Side-chain swaps in a minibinder for an Amycolatopsis DUF1579 protein

The target is a DUF1579 domain-containing protein from Amycolatopsis.

Target sequence: MDTRLIGYWSDQEVHPGSPEYTELGFRADGSGWMYWASWSTEFVVHRFGWHLPAPGMLIGRLHLTVGGEWSMDGGDVTHLAEYREEVDTVVELGWAIGPGPELTLDRPLDDALGGRRFRPVEEGGTDPTPAGA

Starting binder sequence: MSILMQLVLIYFYHMNQLYKALSEYVAENPDDEEAAELLEELFERYGDGDEDEVDEVLDELMEYFKDNEEIAELLEEAREAFEAVKEERDRR

The predicted pose of the binder on its target:
Amino acid sequence: MDTRLIGYWSDQEVHPGSPEYTELGFRADGSGWMYWASWSTEFVVHRFGWHLPAPGMLIGRLHLTVGGEWSMDGGDVTHLAEYREEVDTVVELGWAIGPGPELTLDRPLDDALGGRRFRPVEEGGTDPTPAGA
Amino acid sequence: MSILMQLVLIYFYHMNQLYKALSEYVAENPDDEEAAELLEELFERYGDGDEDEVDEVLDELMEYFKDNEEIAELLEEAREAFEAVKEERDRR
Repeated sequence: MDTRLIGYWSDQEVHPGSPEYTELGFRADGSGWMYWASWSTEFVVHRFGWHLPAPGMLIGRLHLTVGGEWSMDGGDVTHLAEYREEVDTVVELGWAIGPGPELTLDRPLDDALGGRRFRPVEEGGTDPTPAGA
Repeated sequence: MSILMQLVLIYFYHMNQLYKALSEYVAENPDDEEAAELLEELFERYGDGDEDEVDEVLDELMEYFKDNEEIAELLEEAREAFEAVKEERDRR
């Protein structure tokens, strides 16, 4: 099993001035998440199971979407979940890791939110899924 | 939450506060056509995500609003937050 995907990835380094931020988490137990946030204080988290059926191919099965608004209070970020939806959506896409390292997806995990090019973030990133809603 | 995500959200917060303050200023000062143009320029350049263009529009705003203490402070906070994101990126 190709283990290079396991970890945390962000698209901020590709577009550091961007008004949107996407972070992906791929855990060794086959769970993962996609976090998206905008400067206009919106956020979405997708939770998914994942596996690699063939070289360069990724299947994600999205099972939970949480979204709402984030805010800043005293320097601390807080996420207020306004909705929580159980889903059953399968996404199949190509992936590659090139120099950098840089993860490239041939399509976004959520084509409404984008995010196709990523670089690693520090190990120890936490699950961004908020409680509630 | 990764350190990078935290810094990016702080940066987003300050850009949002800056945008709100500038929007309010433009609404209260409709004769200040250059401020309205600069606000539109911020929105366009920030929306396109080029690091150098964000720095350039912040420079233009800082010069234009240097005598407005409230807006100048928000501009400095937005600049500092953006620099923190860039520094975290470059640490790697």

All structures here are computed, and every effect on binding is a prediction drawn from them rather than a measurement.

Problem: In its first helix, the binder's L9 rests against the target's W70 and V77. What does the swap L9K do?

Solution: Predicted affinity is lower, so the starting design remains the current lead. Lysine keeps both contacts and hydrogen bonds to the target's Y35 and H79, but the binder's N16 loses its bond to the backbone of target W39. The new bonds probably do not repay placing a charge among largely nonpolar side chains.

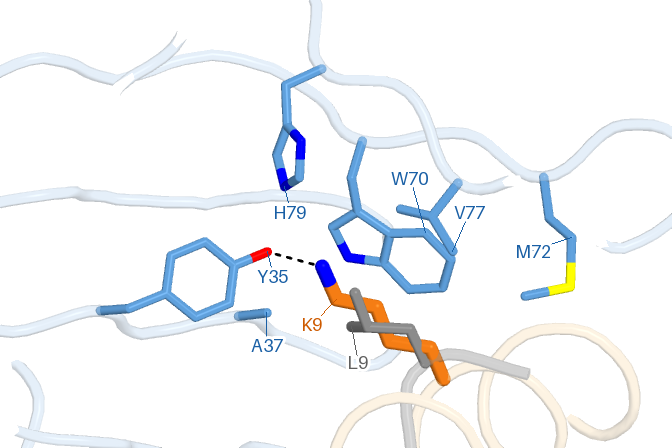
L9K near target Y35, W70, V77 and H79, with the old side chain gray, the new one orange and target residues blue. Dashes in these pictures mark polar contacts in a single prediction; only those that persist from model to model count as bonds in the text.

Problem: Farther along that helix, the binder's N16 hydrogen bonds to the backbone of target W39. How does N16S fare?

Solution: The variant is a poorer predicted binder and is set aside. Serine only grazes W39, and the hydrogen bond is gone. Although still polar, it is probably too short to reach the backbone as asparagine does.

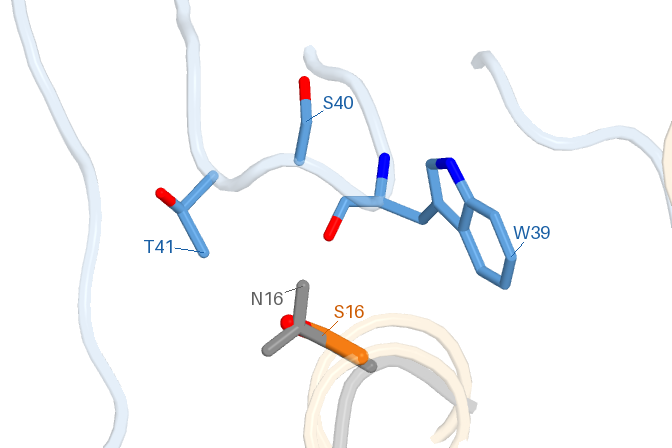
N16S beside target W39, S40 and T41.

Problem: R89, in the binder's fourth helix, lies against the target's E13 and P16. What follows from R89Y?

Solution: Predicted affinity is about the same, and arginine stays. Tyrosine keeps the P16 contact, gives up E13 and hydrogen bonds to the backbone of target V14. The gain and the loss may roughly cancel.

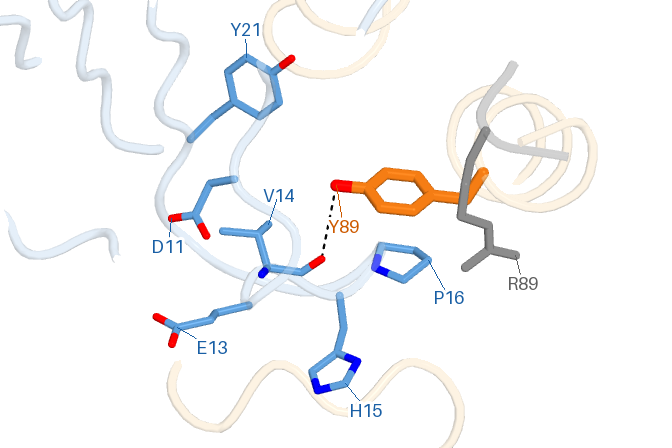
R89Y with target E13, V14, H15 and P16.

Problem: G47, in the binder's second helix, makes only faint contact with target P19. What is the effect of G47W?

Solution: The swap is expected to hurt and is not kept. Tryptophan does settle against the target's P19 and W39, but the binder's M1 loses contact with target V77. One possibility is that making room for so large a ring disturbs the fit elsewhere.

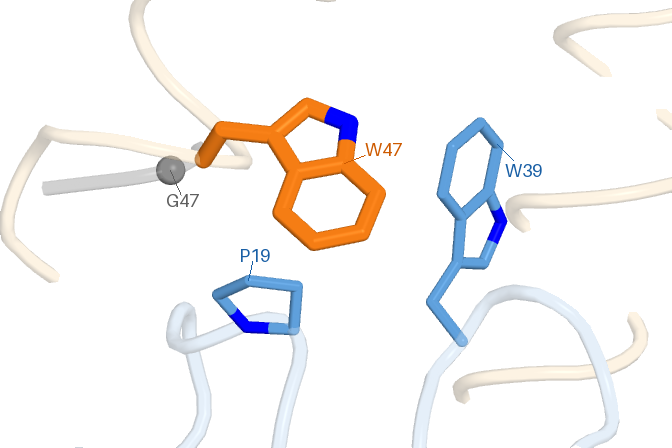
G47W next to target P19 and W39.

Problem: How does L9V change things at the binder leucine that touches target W70 and V77?

Solution: The valine variant has lower predicted affinity, so leucine is retained. Valine touches the same two residues, while the binder's M1 shifts from target V77 to H79. Being shorter and branched close to the backbone, valine may fill the space less well and is less suited to a helix. Together with the lysine result, this suggests that both shape and nonpolar character matter here.

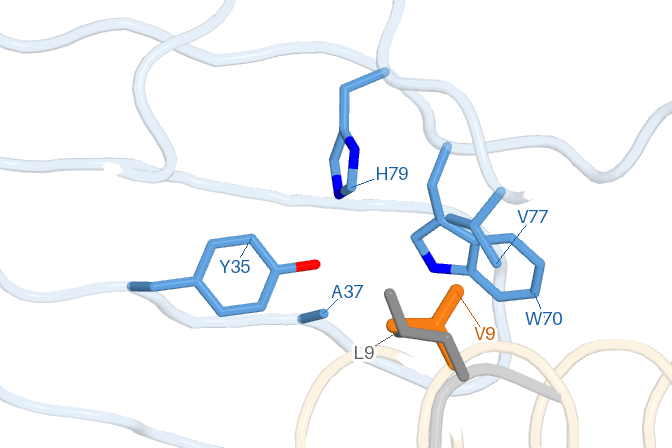
L9V among target Y35, A37, W70, V77 and H79.

Problem: E51, in the binder's third helix, leans on P16 in a target loop. What happens with E51L?

Solution: This is a poorer predicted binder, and the current lead stands. Leucine touches target P16 and G17, while the binder's F82 loses G17. A nonpolar side chain may be ill suited to this stretch of loop, where glycine offers little besides polar backbone.

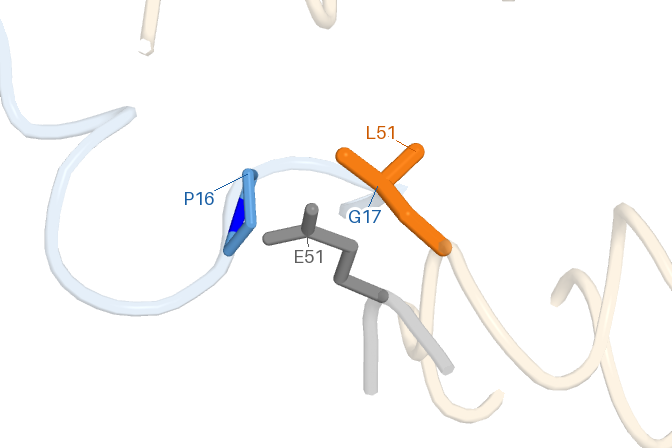
E51L beside target P16 and G17.

Problem: E51M puts a flexible, nonpolar side chain in place of the same binder glutamate, next to target P16. How does it compare?

Solution: Predicted affinity is lower, and the swap is dropped. Methionine keeps the P16 contact, and the binder's Y11 gains a hydrogen bond to that residue's backbone. However, binder R89 loses target P16, F82 loses G17 and M1 loses V77. As with leucine, a nonpolar group seems to displace neighboring contacts without making up for them.

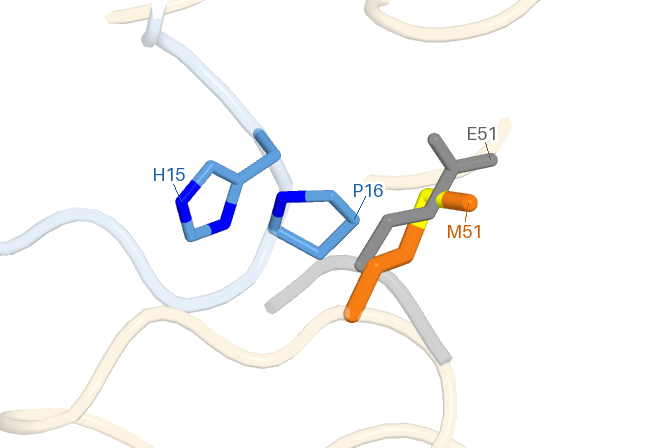
E51M with target H15 and P16.

Problem: E51Q replaces the binder's glutamate beside target P16 with its neutral amide. What is the result?

Solution: The variant is a better predicted binder and becomes the current lead. Glutamine lies against target G17 instead of P16, with no other contacts gained or lost. Leucine and methionine also removed the charge, so the inference is that this position favors a side chain that is neutral yet still polar. The contacts alone do not explain the gain.

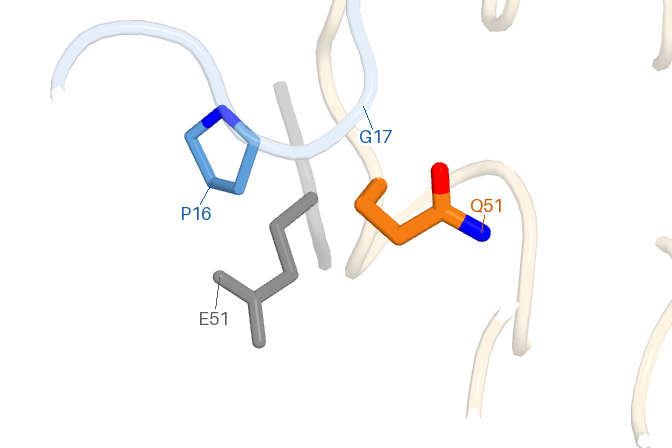
E51Q beside target P16 and G17.

Problem: G49 sits in the loop between the binder's second and third helices, brushing target G17, S18 and P19. What does G49A do to the current lead?

Solution: It is expected to hurt, so glycine stays. Alanine only skims target H15. The binder's Y11 gains a hydrogen bond to the backbone of target P16, but binder L4 and V8 both lose target Q12. Glycine can adopt backbone angles that are costly for other residues, and this loop may need that freedom.

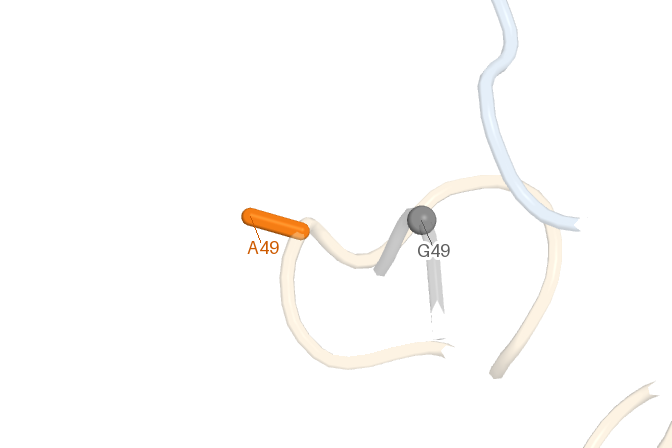
G49A, with the old binder laid onto the new pose and no target residue close enough to be drawn.

Problem: Y13, in the binder's first helix, lies against the target's W70 and M72. How does Y13W fare?

Solution: Predicted affinity is higher, and this variant takes over as the current lead, carrying Q51 with it. Tryptophan keeps both contacts and extends to target T41 and S71. Its larger ring system probably covers more of this surface while preserving the aromatic and methionine packing.

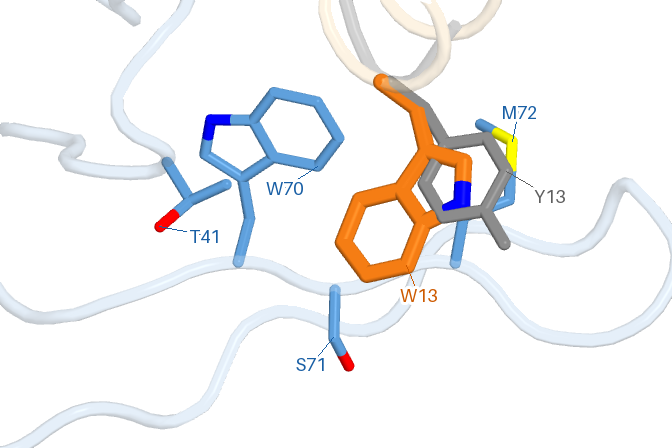
Y13W against target T41, W70, S71 and M72.

Problem: With W13 in place, the binder's G49 lightly touches target P16, S18 and P19. What does G49A do in this setting?

Solution: Again the variant is a poorer predicted binder and is discarded. Alanine makes only glancing contact with target H15, while binder Q51 loses target G17 and V8 loses Q12. A similar result in two backgrounds supports the idea that the loop depends on glycine's small size or flexibility.

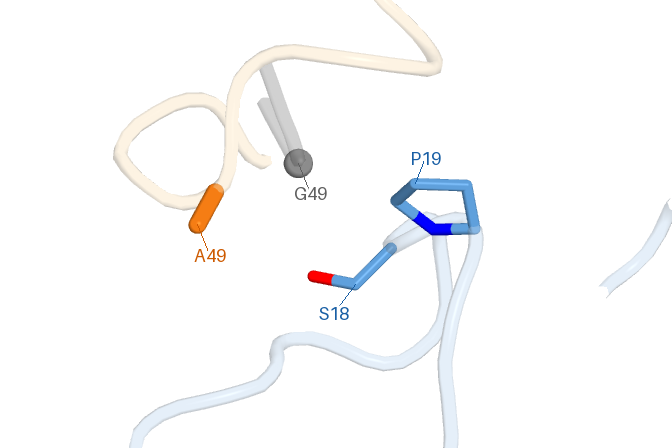
G49A near target S18 and P19.

Problem: In the current lead, the binder's R89 rests on target P16. What comes of R89N?

Solution: The swap is expected to help, and N89 joins Q51 and W13 in a new current lead. Asparagine leaves P16 and hydrogen bonds to target Q12. A short amide may pair with that glutamine at little cost in flexibility. Tyrosine's bond to target V14 brought no gain earlier, so the partner and geometry probably matter more than simply having a hydrogen bond.

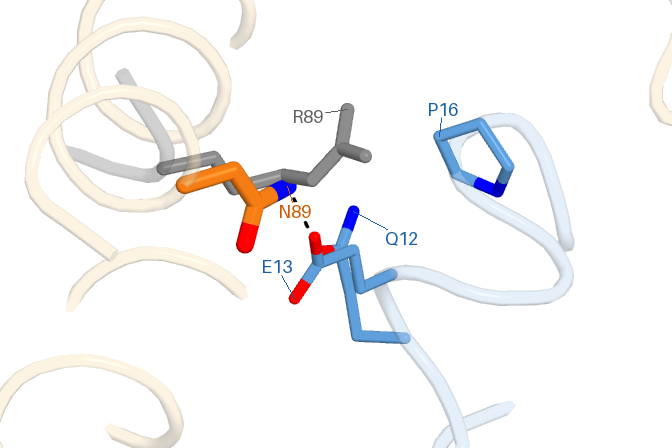
R89N with target Q12, E13 and P16.

Problem: The binder's G49 now just grazes target G17 and S18. What is the effect of G49E?

Solution: Predicted affinity is lower, leaving the current lead in place. Like alanine, glutamate barely reaches target H15. The binder's R92 also ends up near target R119, a pairing of like charges. Since a small neutral residue and a larger charged one both fare worse, the loss of glycine is the likeliest common cause.

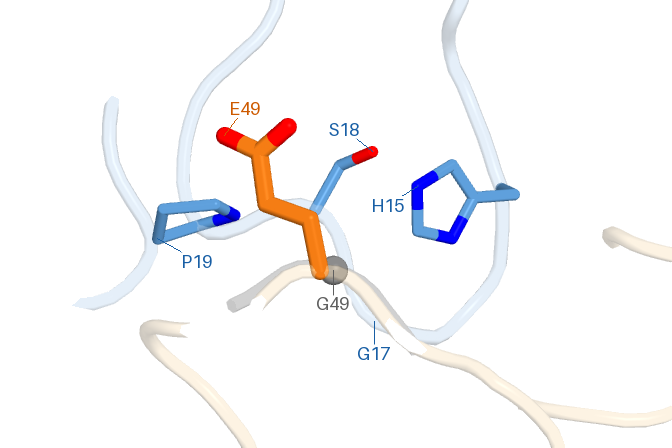
G49E near target H15, G17, S18 and P19.

Problem: S2, at the binder's flexible-looking N-terminal end, hydrogen bonds to target E23. What does S2A do?

Solution: Predicted affinity is essentially unchanged, and serine is kept. Alanine cannot form the bond and only brushes target E123 and G124. A hydrogen bond at the end of a chain may be worth little if water can readily take its place.

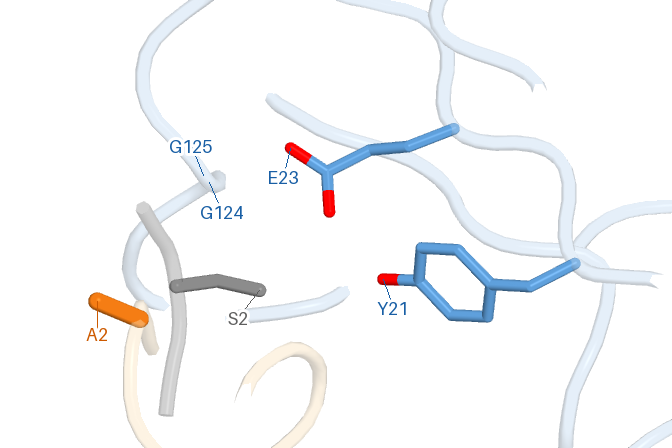
S2A with target Y21, E23, G124 and G125.

Problem: L4, early in the binder's first helix, nestles against target Q12 and Y21. How does L4F compare?

Solution: Phenylalanine makes a poorer predicted binder and is not adopted. It keeps Y21 but trades Q12 for target V14. The binder's V8 makes the same trade, and N89 loses its hydrogen bond to Q12. The bulkier ring appears to unsettle the group of binder residues gathered around that glutamine.

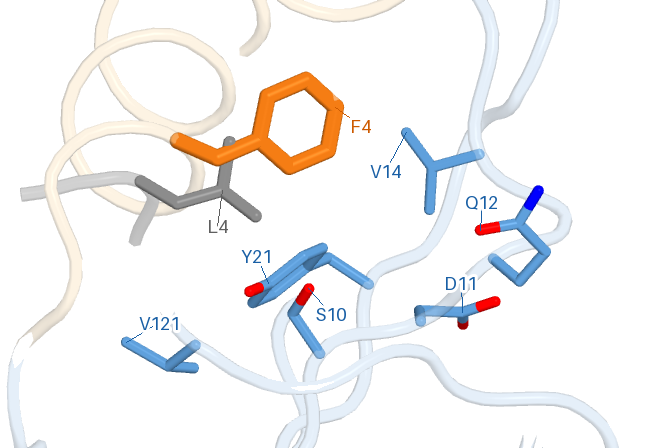
L4F among target Q12, V14, Y21 and V121.

Problem: E88, in the binder's fourth helix, has no lasting contact with the target. What happens with E88S?

Solution: Predicted affinity stays about level, and the current lead is unchanged. Serine makes no lasting contact either, which suggests that this position contributes little to the interface.

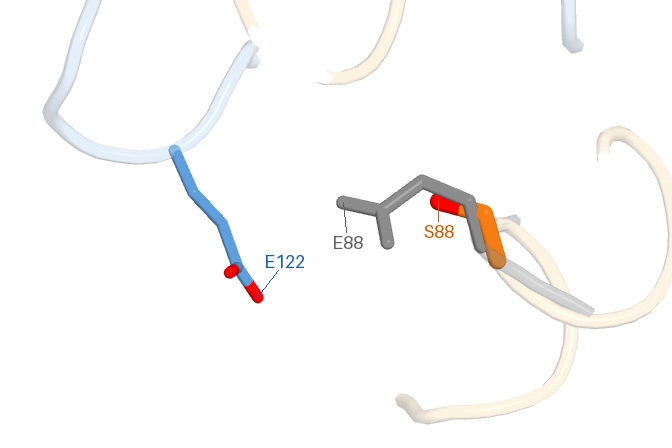
E88S with target E122.

Problem: The binder's N16 still hydrogen bonds to the backbone of target W39. What does N16S do alongside W13, Q51 and N89?

Solution: Predicted affinity is far lower, so asparagine stays. Serine lies against W39 but lacks the hydrogen bond. A new backbone bond between binder G49 and target G17 does not make up for it. Both serine variants point to the W39 bond as an anchor, though the contacts do not show why the penalty is larger here.

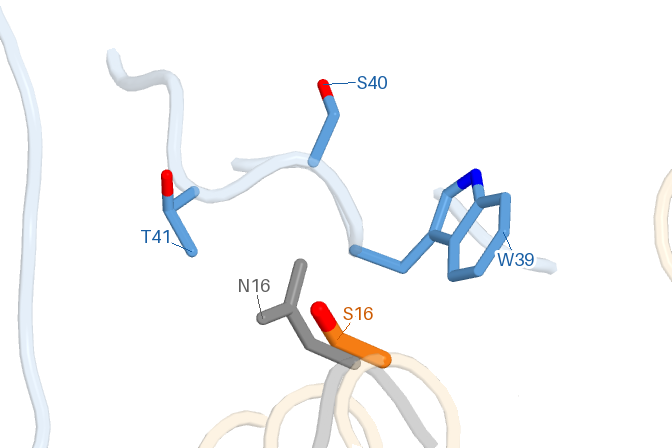
N16S beside target W39, S40 and T41.

The best design overall carries Y13W, E51Q and R89N. It is a far better predicted binder than the starting design, and its interface is modeled with confidence.

Final binder sequence: MSILMQLVLIYFWHMNQLYKALSEYVAENPDDEEAAELLEELFERYGDGDQDEVDEVLDELMEYFKDNEEIAELLEEAREAFEAVKEENDRR

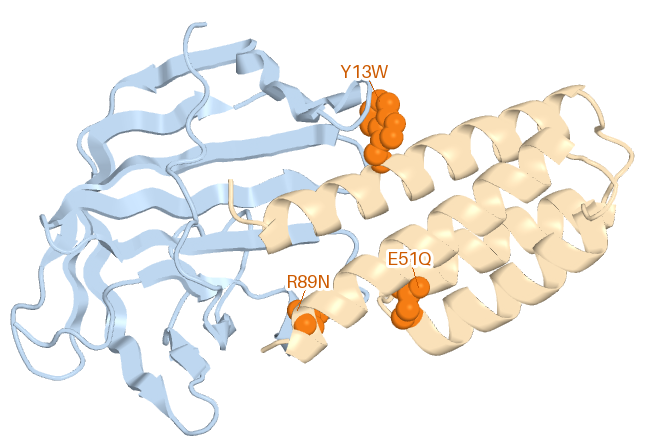
The final complex, with the target pale blue, the binder pale orange and the side chains that differ from the start shown as orange spheres.

The predictions favor a binder whose first helix lays mostly nonpolar side chains across the target's aromatic residues. Binder L4, M5 and V8 meet target Y21, L9 meets W70 and V77, and F12 spans P19, Y21, W39 and W70. Binder Y19, F43 and Y46 add further packing on target W39. Of the positions tested, 4 and 9 favor leucine, while 13 favors a broad tryptophan ring over target W70 and M72.

Around that core, the predictions favor neutral amides in the binder: N16 for the backbone of target W39, N89 for target Q12, and Q51 near the target's P16 and G17, although Q51 has no steady contact in the final model. Binder positions 2 and 88 appear tolerant of the swaps tried.

The changes to avoid, by these predictions, are shortening N16, putting lysine or valine at 9, adding a bulky ring at 4 or 47, making 51 nonpolar, and replacing the loop glycine at 49. Several of these create new contacts yet lower predicted affinity, so any added contact has to be weighed against what it displaces.